# Changing a minibinder against a DinB family protein

The starting design is an 86-residue minibinder that lays a four-stranded sheet and a long loop across a mostly helical surface. Its target is a DinB family protein from a Candidatus Bathyarchaeota archaeon. All structures and binding outcomes here are computed, not measured.

Target sequence: MSLLKDFAEYIFSRVTQTAEEITPDELDWKLVEEANSIHWILTHLTKIAYLLIPQVITETYNTAGWDDHYEEEPHSLAELRSDLKAARKNVLSLLGGLSEDDLNREIMIWGKMRPLKEPVFALLGELMHHNGQIAMLRGIKKRSL

Starting binder sequence: MKEKFIFGILYKDYVRLITAISVDGKLEVEEKILTFEELKKEFPELQEEVKEENADVIIFKAKDEFDIDPDEEITLEELFDKLEKS

Predicted starting complex, target first:
Amino acid sequence: MSLLKDFAEYIFSRVTQTAEEITPDELDWKLVEEANSIHWILTHLTKIAYLLIPQVITETYNTAGWDDHYEEEPHSLAELRSDLKAARKNVLSLLGGLSEDDLNREIMIWGKMRPLKEPVFALLGELMHHNGQIAMLRGIKKRSL
Amino acid sequence: MKEKFIFGILYKDYVRLITAISVDGKLEVEEKILTFEELKKEFPELQEEVKEENADVIIFKAKDEFDIDPDEEITLEELFDKLEKS
């Protein structure tokens, strides 16, 4: 089992758990007026998982352009949970179909040729980053009574 | 056999590193937020680990608090050179 596939499973386990733990009263709370809410961060994280990672693996960004309009419409917590679950299934299925040679095949992305595994790892890392932001905000809110 | 990935986000005053390692088929994930002082201290060991383990490293400058700037990729060596000058 490749490290990338194991990392993807770890990340999706963490982010789906976070989405299940978030309560409705946490969603639109902001640390300050100018900050992004947990709702926005979870929506952004979900776009990366649901749309961007699959587009990298299939290289559809290269032929059809990026589809990144997920954040232009509101998504309920239930919808975000459902889309993250679908993203987990889809991404793990796509990765499961790749050999080591496929992972090392070079694609043109972000201005240069690089192995497919690199942008996938970076986007999975962004999921972990955003999941950590949510955890931090939840902790601050819990203690800000 | 070890496999290692390092994803880095460079902010104005600190770096975030996410490391995924497979050791004997067991995944270990580490997330660090390091000041530039802390990174300077850890850099020799980090550089040696990347070389010895043939780690895959990708580092971007932050675009804002939530996104990387895909046009602002840097190498590990470039990051170290930046720290030596600051």

The sheet presents a largely nonpolar face. Binder F5, F7, I18 and A20 together cover a patch that includes target F7, F121, G125 and M128, while binder L27 and V29 reach target Y10. Toward the edges, binder E3 and S22 lie against target L3, and binder I9, Y11 and R16 gather around target H129.

In the long loop, binder F66 sits against target W40, and binder D67 hydrogen-bonds to target H44. Binder F60 and P70 both touch target W110. Salt bridges join binder D56 to target K117, and binder E73 to target K112 and R114.

Each design makes one change to the working design, meaning the best one so far.

## 1. I9->F

I9->F, in the binder's first strand, leaves predicted binding about as it is. The isoleucine rests against target H129. The larger phenylalanine keeps that contact and also reaches target E126, but binder E31 loses its contact with target M128. The gain and loss may offset each other, and the working design keeps I9.

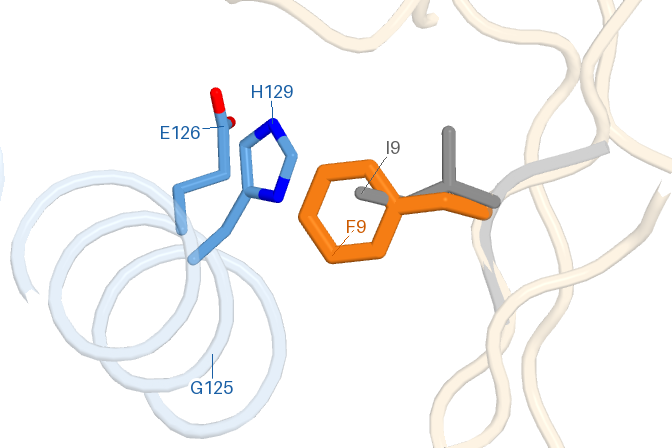
Binder I9->F near target G125, E126 and H129, with the old side chain in gray, the new one in orange and target residues in blue. Here and below, any dashes link polar atoms that lie close in one sampled model; some don't hold up in repeat predictions, and the text doesn't count them.

## 2. L27->E

The binder carrying L27->E falls far short of the working design in predicted binding. The leucine, on the third strand, lies against target D6 and Y10, and the glutamate variant cannot be placed reliably on the target. A likely reason is that the change removes nonpolar packing and brings a negative charge close to the aspartate. L27 stays.

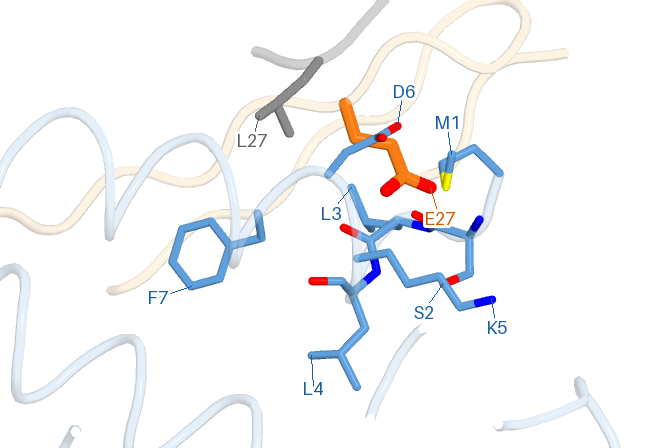
Binder L27->E, with the variant overlaid on the earlier design's pose, near target residues M1 through F7.

## 3. F66->S

The predicted effect of F66->S on binding is roughly neutral. The phenylalanine touches target N36, W40, I41, H130 and Q133. Serine keeps the W40 contact and the backbone hydrogen bond to H130, and adds a hydrogen bond to N36. A small polar residue apparently serves as well here as the large ring. The change is not carried forward.

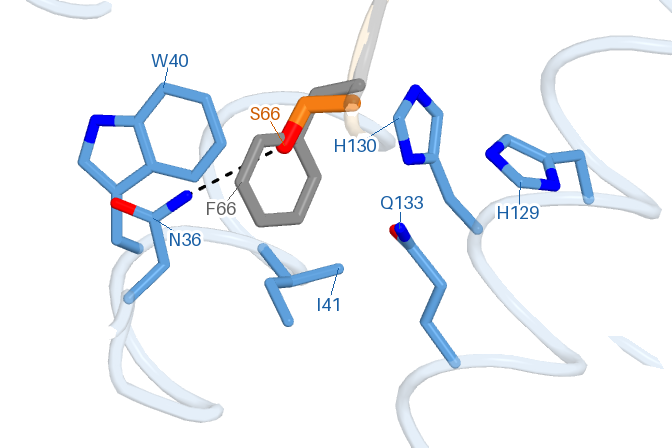
Binder F66->S among target N36, W40, I41, H130 and Q133.

## 4. F7->N

Relative to the working design, binder F7->N makes the modelled interaction weaker. The ring projects from the first strand onto target F121, A122, G125 and E126, where the small alanine and glycine leave room for a bulky partner. The variant has no dependable bound model, but asparagine is probably too small and polar to cover that surface. The binder keeps F7.

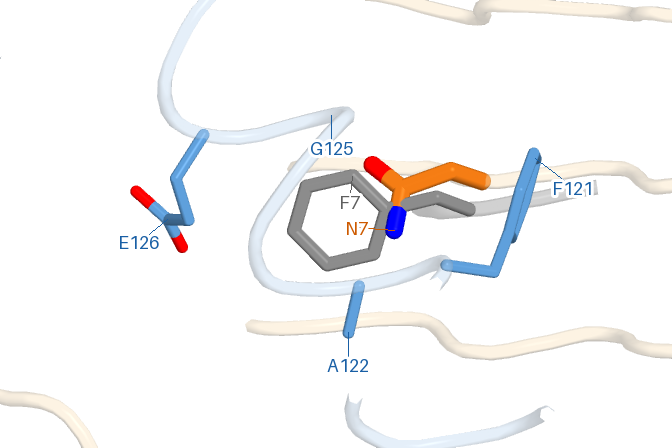
Binder F7->N facing target F121, A122, G125 and E126.

## 5. D67->E

D67->E is likely a wash for predicted binding. The aspartate hydrogen-bonds to target H44 but sits near the like charge of target E126. Glutamate, one carbon longer, leans on H44 without the hydrogen bond and is no longer close to that charge. Less repulsion may make up for the lost bond. D67 remains.

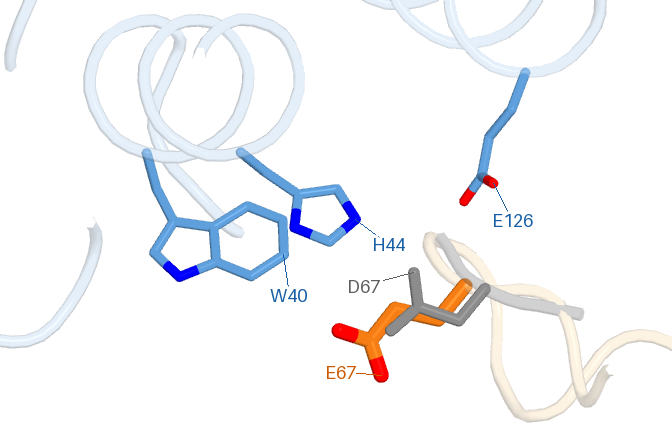
Binder D67->E beside target W40, H44 and E126.

## 6. E73->R

E73->R, in the binder's long loop, weakens predicted binding. The glutamate forms salt bridges with K112 and R114 on a strand of the target. With arginine, the binder's placement becomes uncertain. Reversing the charge presumably turns attraction to this basic pair into repulsion, and the change is dropped.

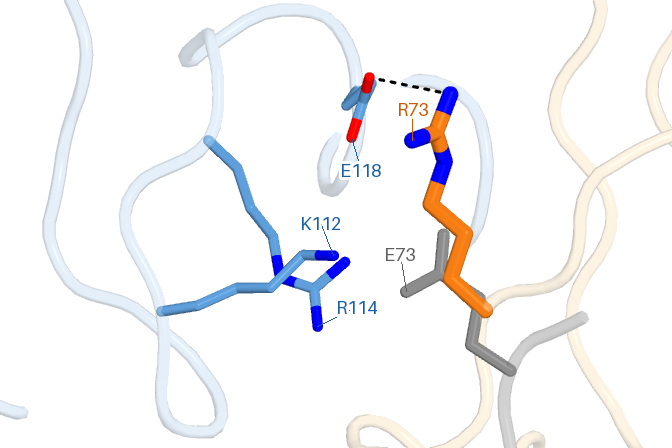
Binder E73->R near target K112, R114 and E118.

## 7. F66->N

With F66->N, the binder is predicted to outperform the working design. Asparagine keeps the contact with target W40 and the backbone hydrogen bond to target H130, but gives up the ring's other packing. Binder I9 and Y11 also lose their contacts with target H129.

These losses do not explain the gain. A compact, neutral amide may simply suit this partly polar site better than a phenyl ring. N66 becomes part of the working design.

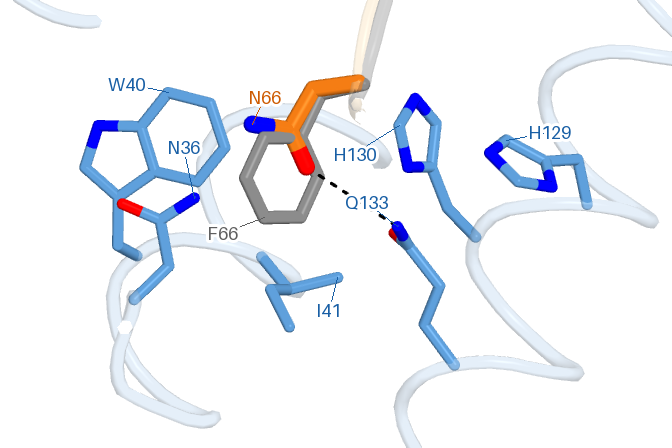
Binder F66->N among target N36, W40, I41, H129, H130 and Q133.

## 8. R16->H

The computed effect of R16->H on binding is negligible. On the second strand, histidine both touches and hydrogen-bonds to target H129, as arginine does, which suggests that a full positive charge is not essential.

Elsewhere, binder I9 and Y11 regain target H129, and binder I58 meets target A122. Binder E3 loses its hydrogen bond to target L3, binder A20 loses its contact with that leucine, and the backbone of binder E65 no longer bonds to target H129. These shifts appear to balance, and R16 stays.

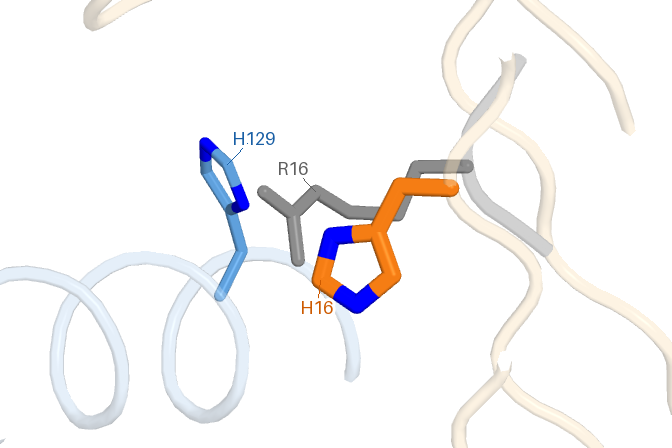
Binder R16->H next to target H129.

## 9. P70->Y

Compared with the working design, P70->Y gives a weaker predicted interaction. Tyrosine keeps the proline's contact with target W110 and adds a hydrogen bond to target E126. However, the hydrogen bonds from binder N66 to target H130 and from binder D67 to target H44 disappear, as does the contact of binder A20 with target L3. Proline restricts the backbone and may hold the loop in a shape that lets its neighbors bond. P70 is retained.

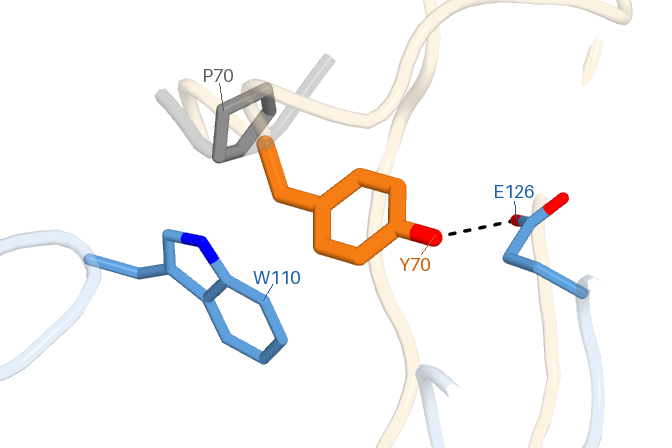
Binder P70->Y beside target W110 and E126.

## 10. N66->D

N66->D is expected to be a setback for binding. Asparagine rests on target W40 and makes a backbone hydrogen bond to target H130. Aspartate does neither and only grazes target N36, H130 and Q133. Binder I9 and I58 pick up target H129 and A122 respectively, while binder A20 loses target L3.

The two side chains are nearly the same size, so the added charge is the likely cause, perhaps because binder E65 and D67 already make this stretch acidic. N66 stays.

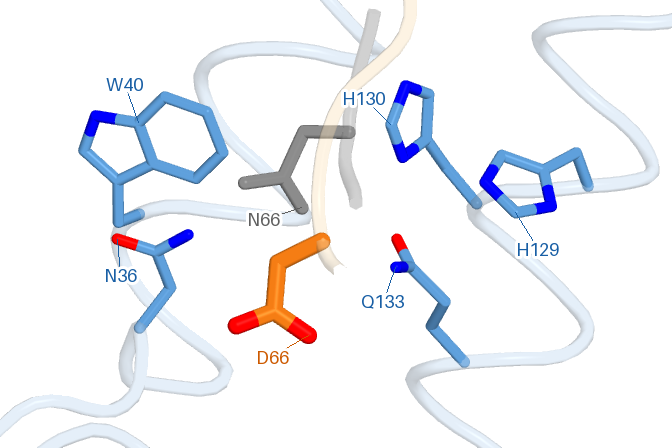
Binder N66->D near target N36, W40, H130 and Q133.

## 11. A20->G

A20->G, in the binder's second strand, greatly weakens predicted binding. The alanine's methyl group fits against target L3, F7 and F121, and without it no trustworthy bound arrangement emerges. Glycine probably leaves a gap in this nonpolar cluster, and its flexibility may also loosen the strand. The working design keeps A20.

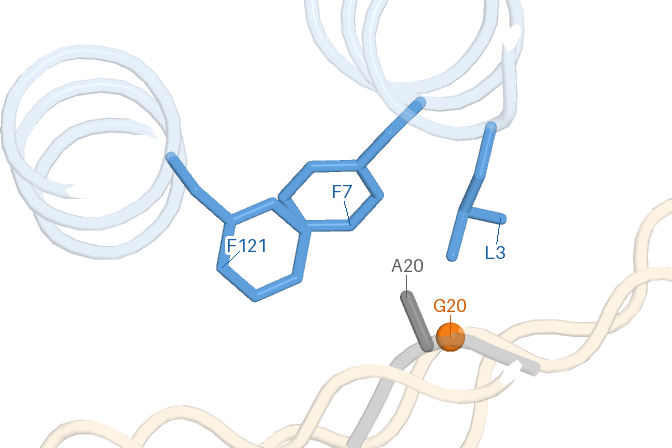
Binder A20->G facing target L3, F7 and F121.

## 12. E73->S

The binder carrying E73->S underperforms the working design in modelled binding. The salt bridges to target K112 and R114 give way to a hydrogen bond with R114 alone. A short, neutral hydroxyl seems a poor substitute for a carboxylate that reaches both positive groups. The change is not kept.

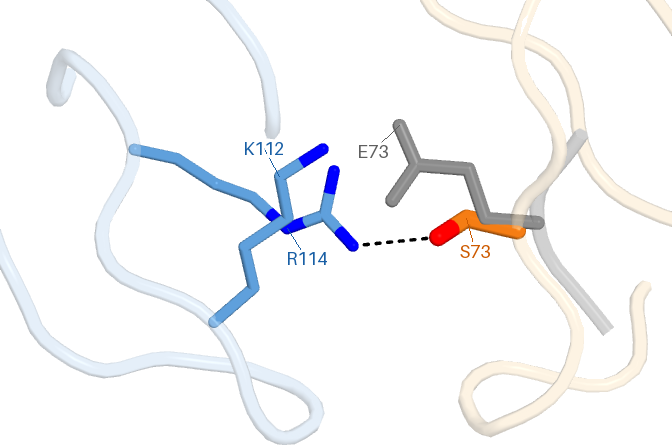
Binder E73->S beside target K112 and R114.

## 13. E73->R

The predicted effect of E73->R, now made in the binder containing N66, is strongly unfavorable. The glutamate that pairs with target K112 and R114 is gone, and again the complex cannot be modelled with confidence. A loss in both backgrounds supports the idea that this site repels a positive side chain. E73 remains.

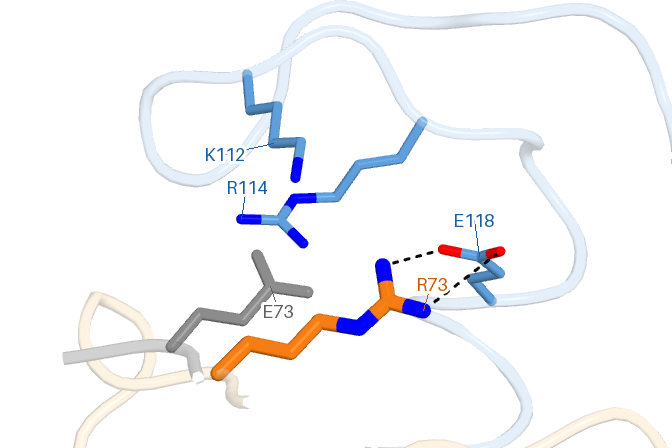
Binder E73->R with target K112, R114 and E118.

## 14. E73->N

Relative to the working design, E73->N makes the predicted interaction weaker. Asparagine still reaches both target K112 and R114, but through hydrogen bonds in place of salt bridges. Binder F60 gains a contact with target A122, and binder F7 loses one with target E126. Taken with the serine and arginine results, this suggests that the negative charge itself matters, and the glutamate stays.

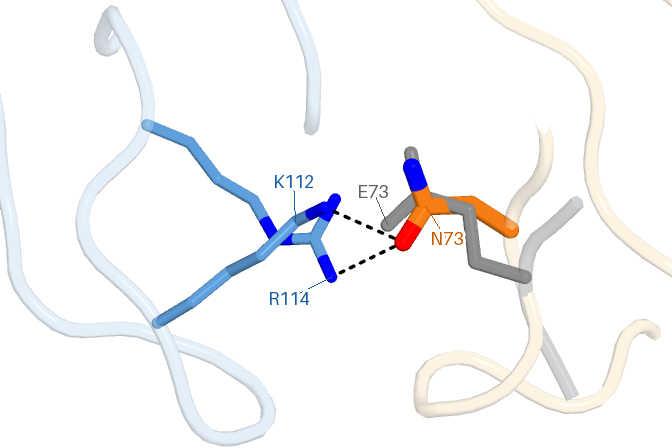
Binder E73->N next to target K112 and R114.

## 15. F60->I

F60->I is predicted to be a large setback. The phenylalanine, on the fourth strand, lies against target W110, which the shorter isoleucine hardly reaches. Binder F7 also loses target E126, although binder I9 and Y11 recover target H129. The broad tryptophan surface probably needs a partner with the reach and flat shape of a ring. F60 is retained.

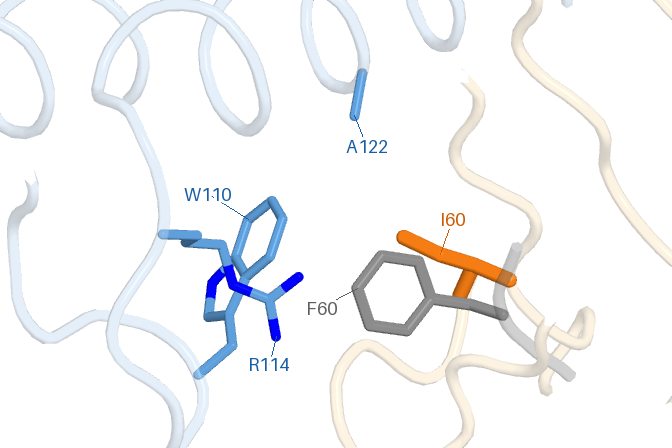
Binder F60->I near target W110, R114 and A122.

## 16. I18->K

I18->K, on the binder's second strand, sharply reduces predicted binding. The isoleucine covers target F7, G125 and M128. Lysine hydrogen-bonds to the backbone of target G125 and touches target M128 and H129, but no longer meets target F7. The binder's own F7 also loses target E126. One new hydrogen bond probably cannot repay the cost of placing a charge in this nonpolar patch. I18 stays.

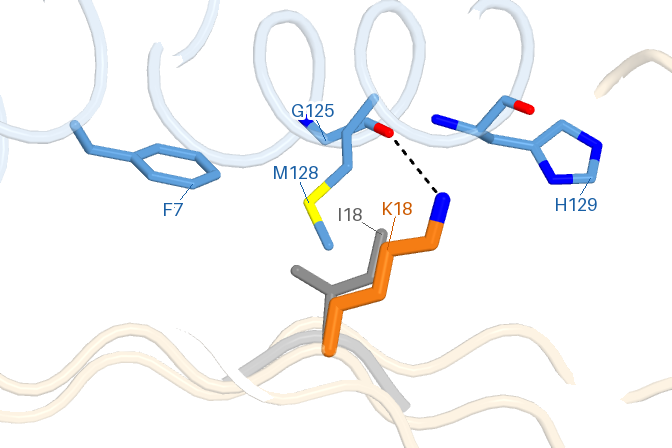
Binder I18->K among target F7, G125, M128 and H129.

## 17. F5->V

The binder with F5->V trails the working design by a wide margin in predicted binding. The first-strand phenylalanine sits against target K117 and F121, and how the valine variant would dock is unclear. Valine is nonpolar and well suited to strands, so the loss more likely reflects its smaller size and lack of a ring. F5 is kept.

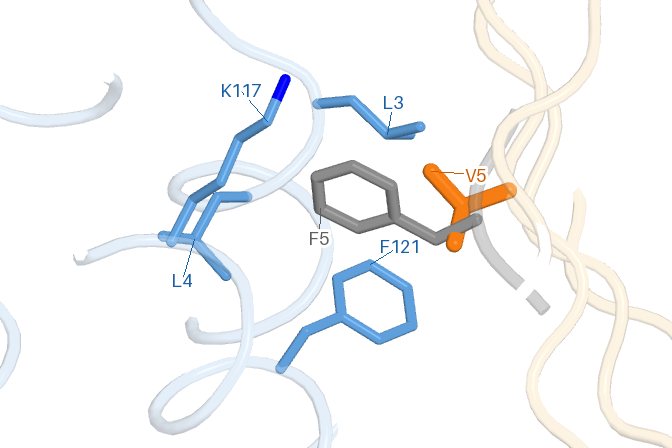
Binder F5->V near target L3, L4, K117 and F121.

## 18. D67->A

The computed effect of D67->A on binding is unfavorable. Alanine cannot make the aspartate's hydrogen bond to target H44 and has no consistent contact with the target, though binder I9 regains target H129. Glutamate, which still touches H44, is tolerated in design 5, so what matters may be reaching the histidine more than that particular bond. D67 remains.

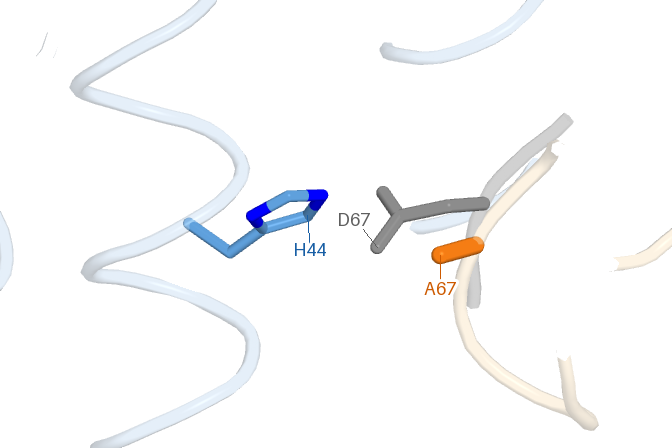
Binder D67->A beside target H44.

## 19. S22->Q

Relative to the working design, S22->Q makes the predicted interaction much stronger. The serine, on the second strand, touches only target L3. Glutamine keeps that contact and adds a hydrogen bond to target D6. Its extra length apparently lets it lie along the leucine while offering an amide to the aspartate, which plausibly accounts for the gain. Q22 joins the working design.

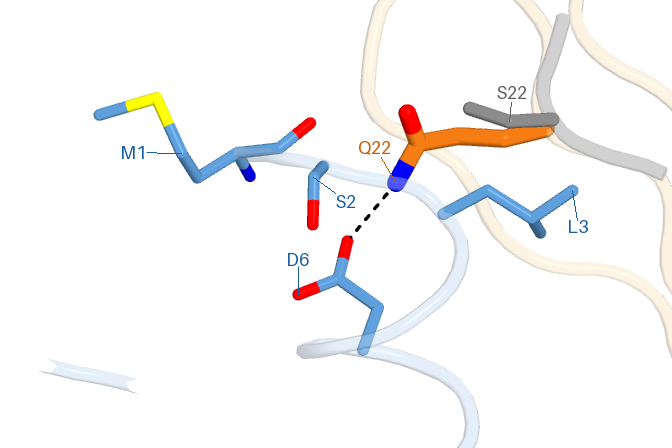
Binder S22->Q near target M1, S2, L3 and D6.

## The best design

The best design combines F66->N and S22->Q and is predicted to bind far better than the start. Its interface is modelled with confidence. In this complex, binder N66 also hydrogen-bonds to target N36, binder Y11 again bonds to target H129, and the backbone of binder I68 bonds to target E126.

Final binder sequence: MKEKFIFGILYKDYVRLITAIQVDGKLEVEEKILTFEELKKEFPELQEEVKEENADVIIFKAKDENDIDPDEEITLEELFDKLEKS

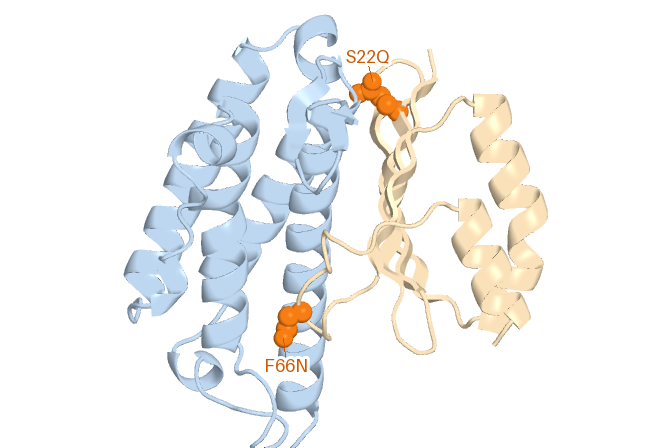
The whole final complex, with the target in pale blue, the binder in pale orange and the side chains from F66->N and S22->Q as orange spheres.

## What this target wants from a binder

The predictions favor a well-filled nonpolar face against target F7, Y10, F121, G125 and M128. On the binder, that means aromatic rings at positions 5 and 7, aliphatic side chains at 18 and 27, and alanine over glycine at 20. Target W110 is best served by the binder's ring at 60 and proline at 70.

Around that face, the predictions favor matched polar partners: glutamine at binder position 22 for target D6, glutamate at 73 for target K112 and R114, and aspartate or glutamate at 67 for target H44. Neutral asparagine does best of the residues tried at binder position 66. Binder positions 9 and 16, near target H129, each tolerate the one alternative tried.

The modelled losses argue against putting charge into the binder's nonpolar face, shrinking its packing residues, or replacing its loop proline with a bulky ring. They also argue against aspartate at position 66, alanine at 67, and removing or reversing the negative charge at 73. An added hydrogen bond looks most useful when, as with binder Q22, it leaves the existing packing intact.